Scientist: The target is the tRNA threonylcarbamoyladenosine biosynthesis protein TsaE from Bacteroidota: MQIQEFHCPSLSELSETARQVLAYGKERTVWLFEGEMGAGKTTFIKALCGVLGVSQTVQSPTFALVNEYATQAGETVYHFDFYRIKSEIEALDLGVEEYFDSGAYCFVEWPSLIPNLWPPDALLVSIIPNPDDSRTIRVQS

The starting binder is a nanobody, numbered sequentially along its chain: EVQLVESGGGLVQAGESLRLSCAASGSTFRIGSSGWYRQPPGKQREGVAAISRSGRILYAESVKGRFAISKANAKNTVYLQMNSLRPEDTAVYYCKVVINYVQYWGQGTQVTVSS

The two are predicted to dock like this:
């Protein structure tokens, strides 16, 4: 198990922080985002998608649980938000195994609500607000 | 176009069994993940059971040990065997299946369990 931290001093440095984190975690496609509501999970996912070449609007899925984006190179990125999920039955039935096995990046918000469905090699990304409004991005592989 | 046909519902006495089926037609692709949901009278719809493409299964705690989900890939059909039925299992039951990343819902079938 390896832990790496990245410091994001402000929103103006978000894209560069996302580039560094993506370079670090690029061997893993399933990324699990932890952080309290308002910590910046969706904002950071938007930055990661930007680095990957997604030009579409990136926003958390609502009732659909998953959004699909395309990079300019034609690759697929999946963005999950399980905040509204009622049970893991719903996630299993959604076909999360197929998404996780697809080879596409899967950025997952609120993964603690599906604790039994994570692949063993998923990357854990914690977004920790600091008192000065900067963010620490903790990546655990 | 994909169509789901649910069958097997009805009125039964407590302690009896029913087997629900949900057959997908109109697709050359097989069912991947699938599940059963139910809506009891006056309540919100809740998940009952799901089975993934790989055969991984989850059940709601209230039905564990009494209900069994299964699938027949050659028939593109998912089943719910419901044993030891109780009046609180009374609900409209819906299947939901995923075919090639697209979700499809059945129309629902009524299950009524009298005491």

Colleague: The structures and binding effects here are all computed, and only experiments could confirm them.

Scientist: Assume the binder takes the changes A50F and K96Y. Is binding predicted to drop?

Colleague: Yes, sharply, so both are discarded. In the parent sequence, our best so far, A50 in CDR2 nestles against target I89, L92 and D93, while K96 in CDR3 forms a salt bridge with D93. The candidate has no reliable pose. Crowding at 50 or the lost charge at 96 could be responsible.

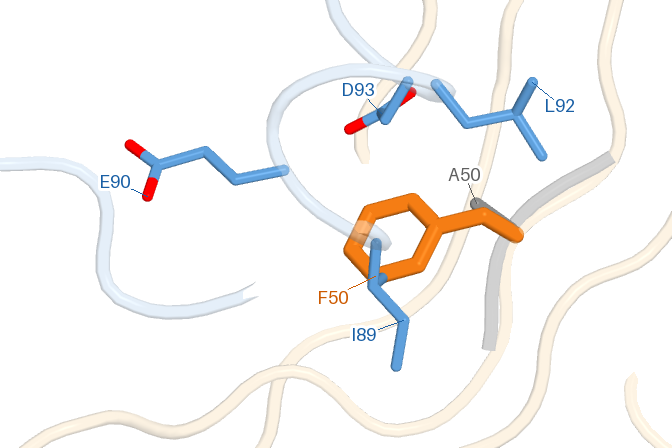
A50F overlaid on the parent's pose near target I89, E90, L92 and D93, with old side chains gray, new ones orange and target residues blue. Throughout, dashed lines are the polar contacts of just the one model drawn; the text goes by what most predictions agree on, which may be fewer bonds.

Scientist: Where does a candidate with A50K and L58F stand against the parent sequence?

Colleague: Far behind in predicted binding, with no dependable placement. L58 in CDR2 normally rests on target E88, I89 and L92, sharing the two hydrophobic residues with A50. That patch may have little room for larger side chains, though the two effects can't be separated.

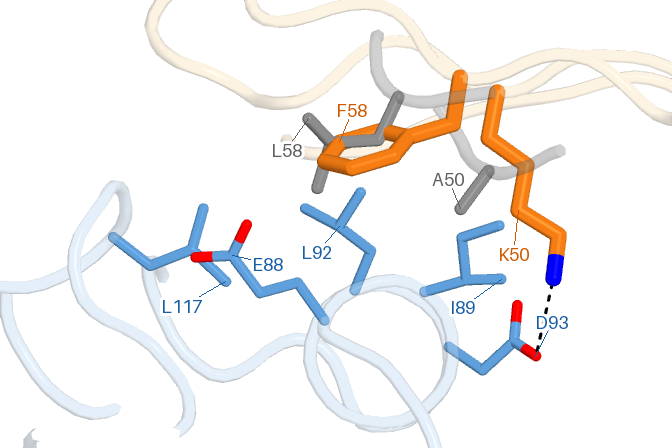
A50K and L58F with target E88, I89, L92 and D93.

Scientist: If S34V and S52N were built in, would they beat the parent sequence?

Colleague: Probably not; they're predicted to fall far short. The backbone of S34 in CDR1 hydrogen-bonds to target D93, and S52 in CDR2 touches L92 and hydrogen-bonds to E97. Bulkier replacements might disturb these close contacts, but the new pose is too uncertain to tell.

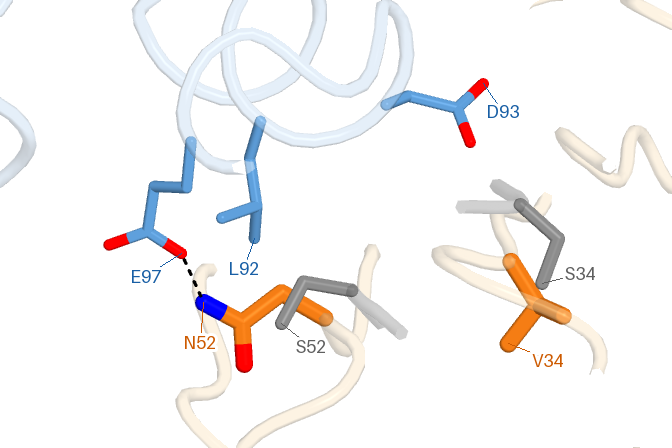
S34V and S52N with target L92, D93 and E97.

Scientist: Do S33K and G35R compromise binding?

Colleague: Yes, severely in the prediction, and no convincing complex emerges. In the parent's CDR1, S33 hydrogen-bonds to the target's L92 backbone and touches D93, while the G35 backbone bonds to D93. Positive charges look attractive near an aspartate, but such long side chains may not fit.

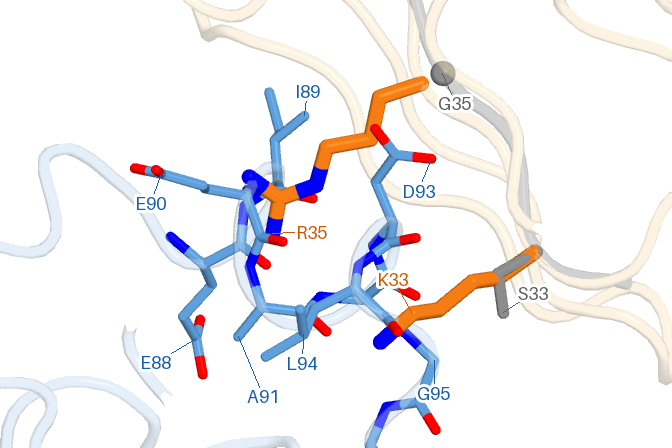
S33K and G35R overlaid on the parent's pose near target L92, D93 and L94.

Scientist: Suppose we introduce R53N and R56Q. Does predicted binding fall?

Colleague: Yes, a long way. In CDR2, R53 forms a salt bridge with target E98, and R56 lies against L117 and hydrogen-bonds to the N116 backbone. The amides are shorter and uncharged, which might matter on an acidic surface, but there's no trustworthy pose to check.

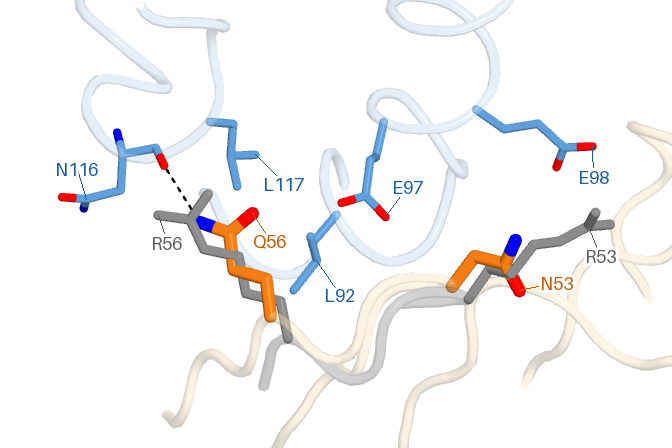
R53N and R56Q with target E98, N116 and L117.

Scientist: How does R53E with S54Y compare?

Colleague: It's predicted to trail the parent sequence. E53 puts a negative charge beside target E98, replacing the salt bridge. Y54 gives up serine's hydrogen bond to E97, instead leaning on E97 and bonding to D101. Binder R56 gains a salt bridge with E97, but the repulsion plausibly outweighs the new contacts.

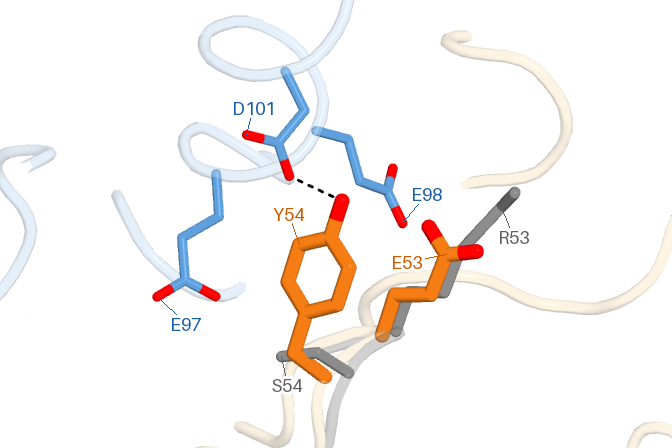
R53E and S54Y with target E97, E98 and D101.

Scientist: Would a Y101F candidate outdo the parent sequence?

Colleague: Most likely, yes: predicted binding improves, making it the new parent. Either ring at this CDR3 position sits against target E98 and Y99, so the contacts don't explain the gain. Perhaps the hydroxyl costs something to strip of water and offers nothing in return.

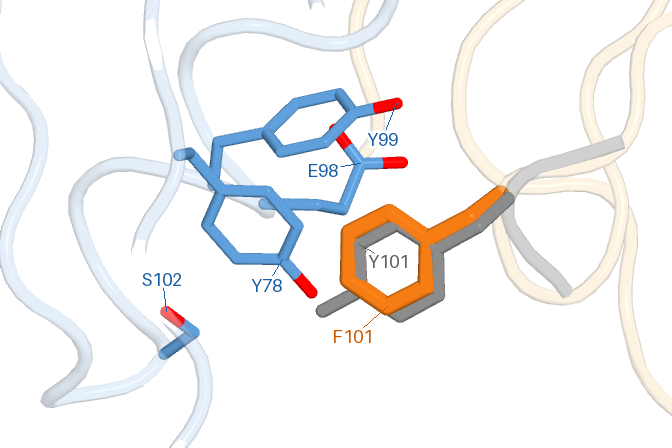
Y101F with target Y78, E98, Y99 and S102.

Scientist: Does V98Y in the binder weaken binding?

Colleague: Yes, the predicted loss is large. V98 in CDR3 only grazes target D93 and L94, whereas tyrosine presses on L94 and Y99 and hydrogen-bonds to Y99. Those added contacts don't account for a loss; the ring may be too bulky for the loop to sit comfortably.

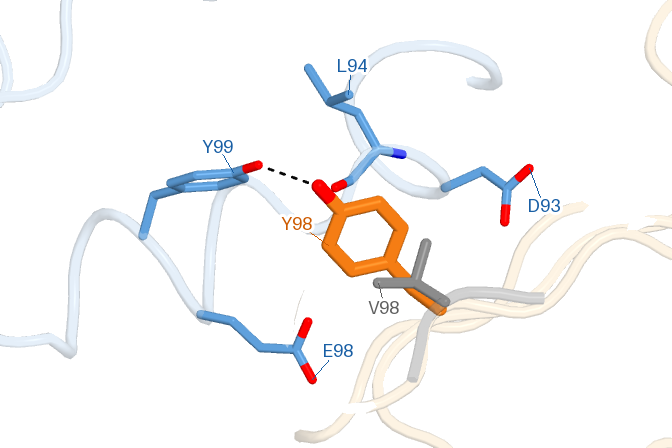
Binder V98Y with target D93, L94, E98 and Y99.

Scientist: Assume S34R goes in. Is binding expected to drop?

Colleague: Yes, it's predicted to drop. Arginine finds no lasting partner, and position 34 loses its backbone bond to target D93. Binder G35 and S33 also let go of D93, and A50 leaves L92. New contacts appear, including a salt bridge from binder R53 to target D101, but the binder seems to shift and loosen its hold around D93.

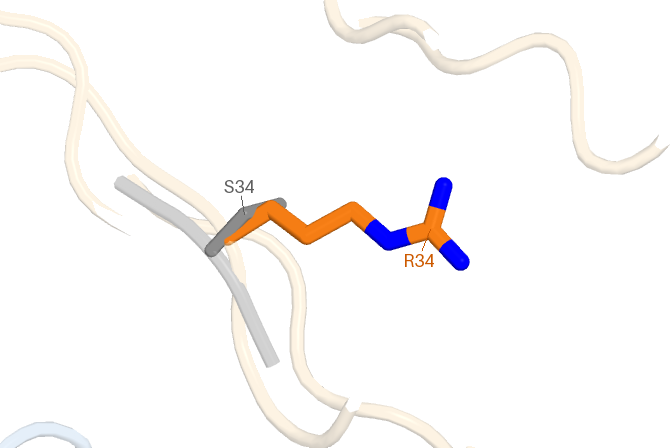
S34R, with the parent overlaid on the new pose and no target residue near enough to draw.

Scientist: Where does G35D stand relative to the parent sequence?

Colleague: Far behind, by prediction, with no credible pose. Glycine's backbone bonds to target D93, so aspartate would probably add both bulk and a like charge there. Since the candidate containing G35R also fares badly, space may matter as much as charge.

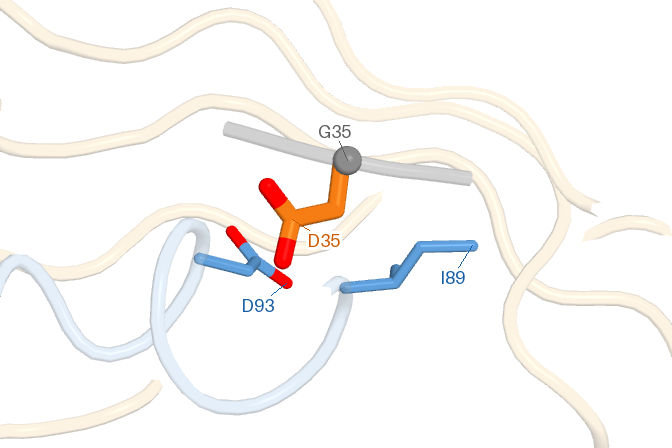
G35D overlaid on the parent's pose near target I89 and D93.

Scientist: Would S33A together with V98A bind better than the parent sequence?

Colleague: Most likely, yes; predicted binding rises, and both carry forward. A33 still touches target D93 but sheds serine's hydrogen bonds to L92 and E98, and binder S34 loses its bond to D93. A98, like valine, only brushes D93 and L94. Meanwhile Q103 in CDR3 settles against target L94 and hydrogen-bonds to its backbone. Smaller side chains may allow that approach, though neither change can be credited alone.

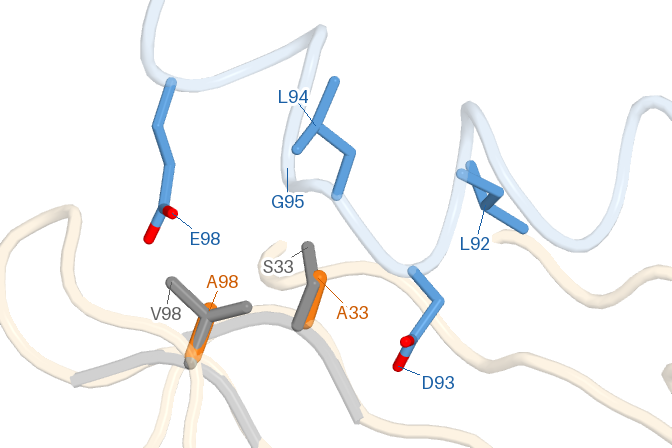
Binder S33A and V98A with target L92, D93, L94 and E98.

Scientist: Do A33R and R53K hurt binding?

Colleague: Yes, predicted binding suffers heavily. R33 trades alanine's contact with target D93 for one with L92 and a salt bridge to E98. K53 leaves E98, pairing with D101 and making a backbone bond to E97. Elsewhere, binder Y37 moves from E90 to I89, A50 loses L92 and R56 loses L117. The new charge pairs seem to come at the expense of fit.

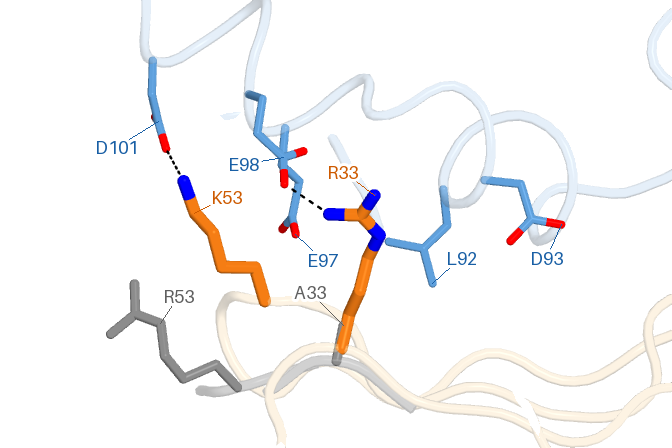
A33R and R53K, with the parent overlaid on the new pose, near target L92, D93, E98 and D101.

Scientist: Suppose we bring in R53S and V102Q. Is binding predicted to fall?

Colleague: No, it's predicted to rise, and this becomes the parent sequence. S53 stays against target E98, replacing the salt bridge with a hydrogen bond, so a positive charge appears unnecessary there. Binder position 102 in CDR3 makes no persistent contact before or after. The contacts don't reveal which change helps.

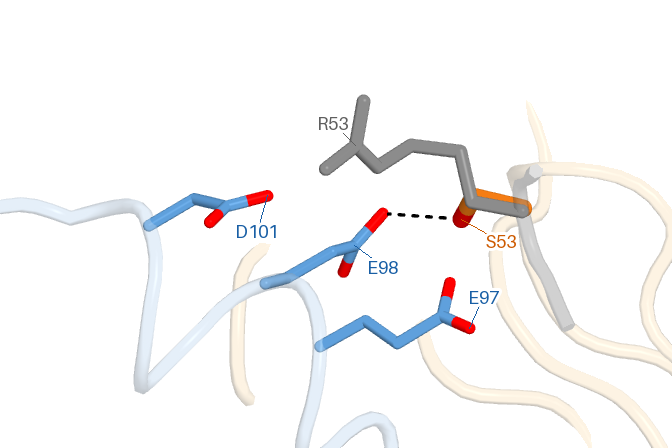
R53S with target E97, E98 and D101.

Scientist: How does a candidate with F29G and Q103N rank?

Colleague: Well behind the parent sequence, with a large predicted loss. Asparagine is one carbon shorter than glutamine, loses the bond to the target's L94 backbone, and only skims D93 and L94. Position 29 has no steady target contact either way, but glycine could also loosen CDR1.

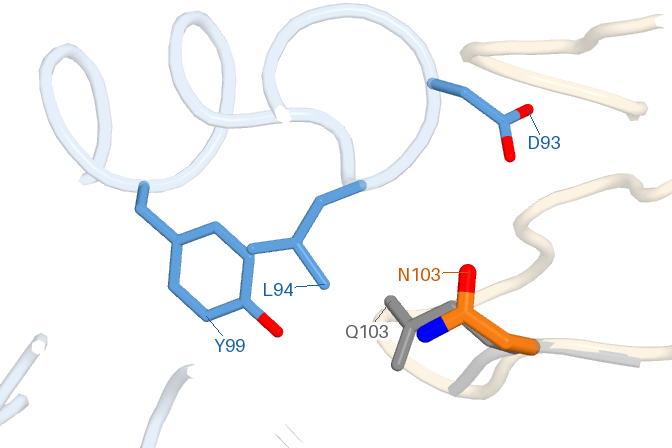
Q103N with target D93, L94 and Y99.

Scientist: If L58W were built, would it beat the parent sequence?

Colleague: Probably not; it's predicted to fall far short, without a reliable pose. Leucine fits against target E88, I89 and L92, where tryptophan is probably too large. That agrees with the poor showing of the candidate containing L58F.

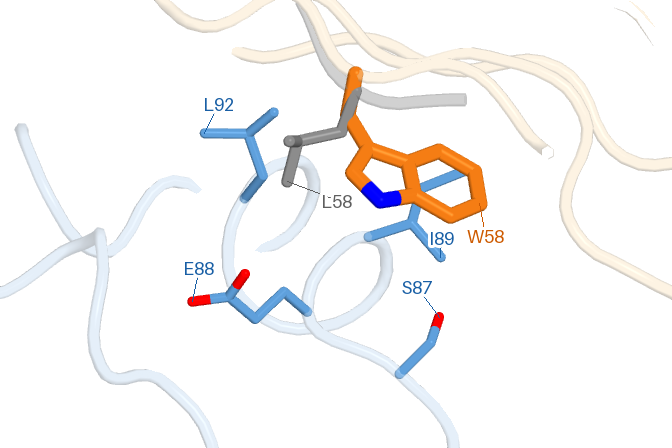
L58W with target S87, E88, I89 and L92.

Scientist: Which design comes out best overall?

Colleague: The one carrying S33A, R53S, V98A, Y101F and V102Q, predicted to bind far better than the start, with a confidently modelled interface: EVQLVESGGGLVQAGESLRLSCAASGSTFRIGASGWYRQPPGKQREGVAAISSSGRILYAESVKGRFAISKANAKNTVYLQMNSLRPEDTAVYYCKVAINFQQYWGQGTQVTVSS

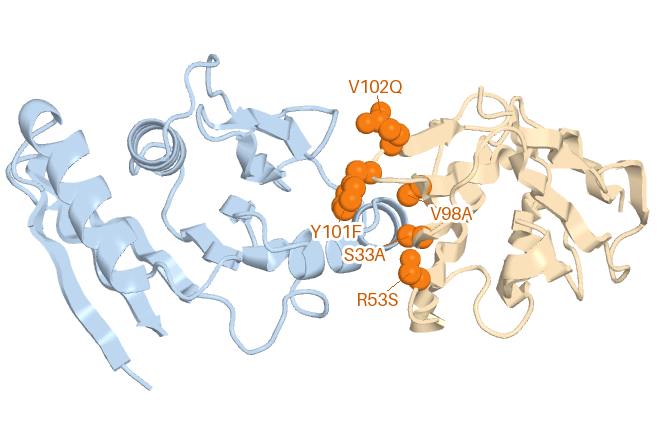
The final complex, with the target pale blue, the binder pale orange and side chains that differ from the start as orange spheres.

Scientist: What does this target want from a binder?

Colleague: The predictions favor a close fit around target D93, with binder K96 supplying a salt bridge, framework Y37 a hydrogen bond and A33 a small contact. Compact hydrophobic A50 and L58 cover target I89 and L92. Serines at binder positions 52, 53 and 54 hydrogen-bond to the acidic E97 and E98, and phenylalanine at 101 rests against E98 and Y99. Longer polar side chains hold the edges: binder Q103 reaches the L94 backbone, R56 the N116 backbone and Q44 the target's K86.

They also favor keeping binder positions 33 to 35 and 98 small. What to avoid is aromatic bulk at 58 or 98, probably anything large at 50, acidic residues facing target D93 or E98, and long basic side chains in CDR1, however inviting the target's negative charge looks.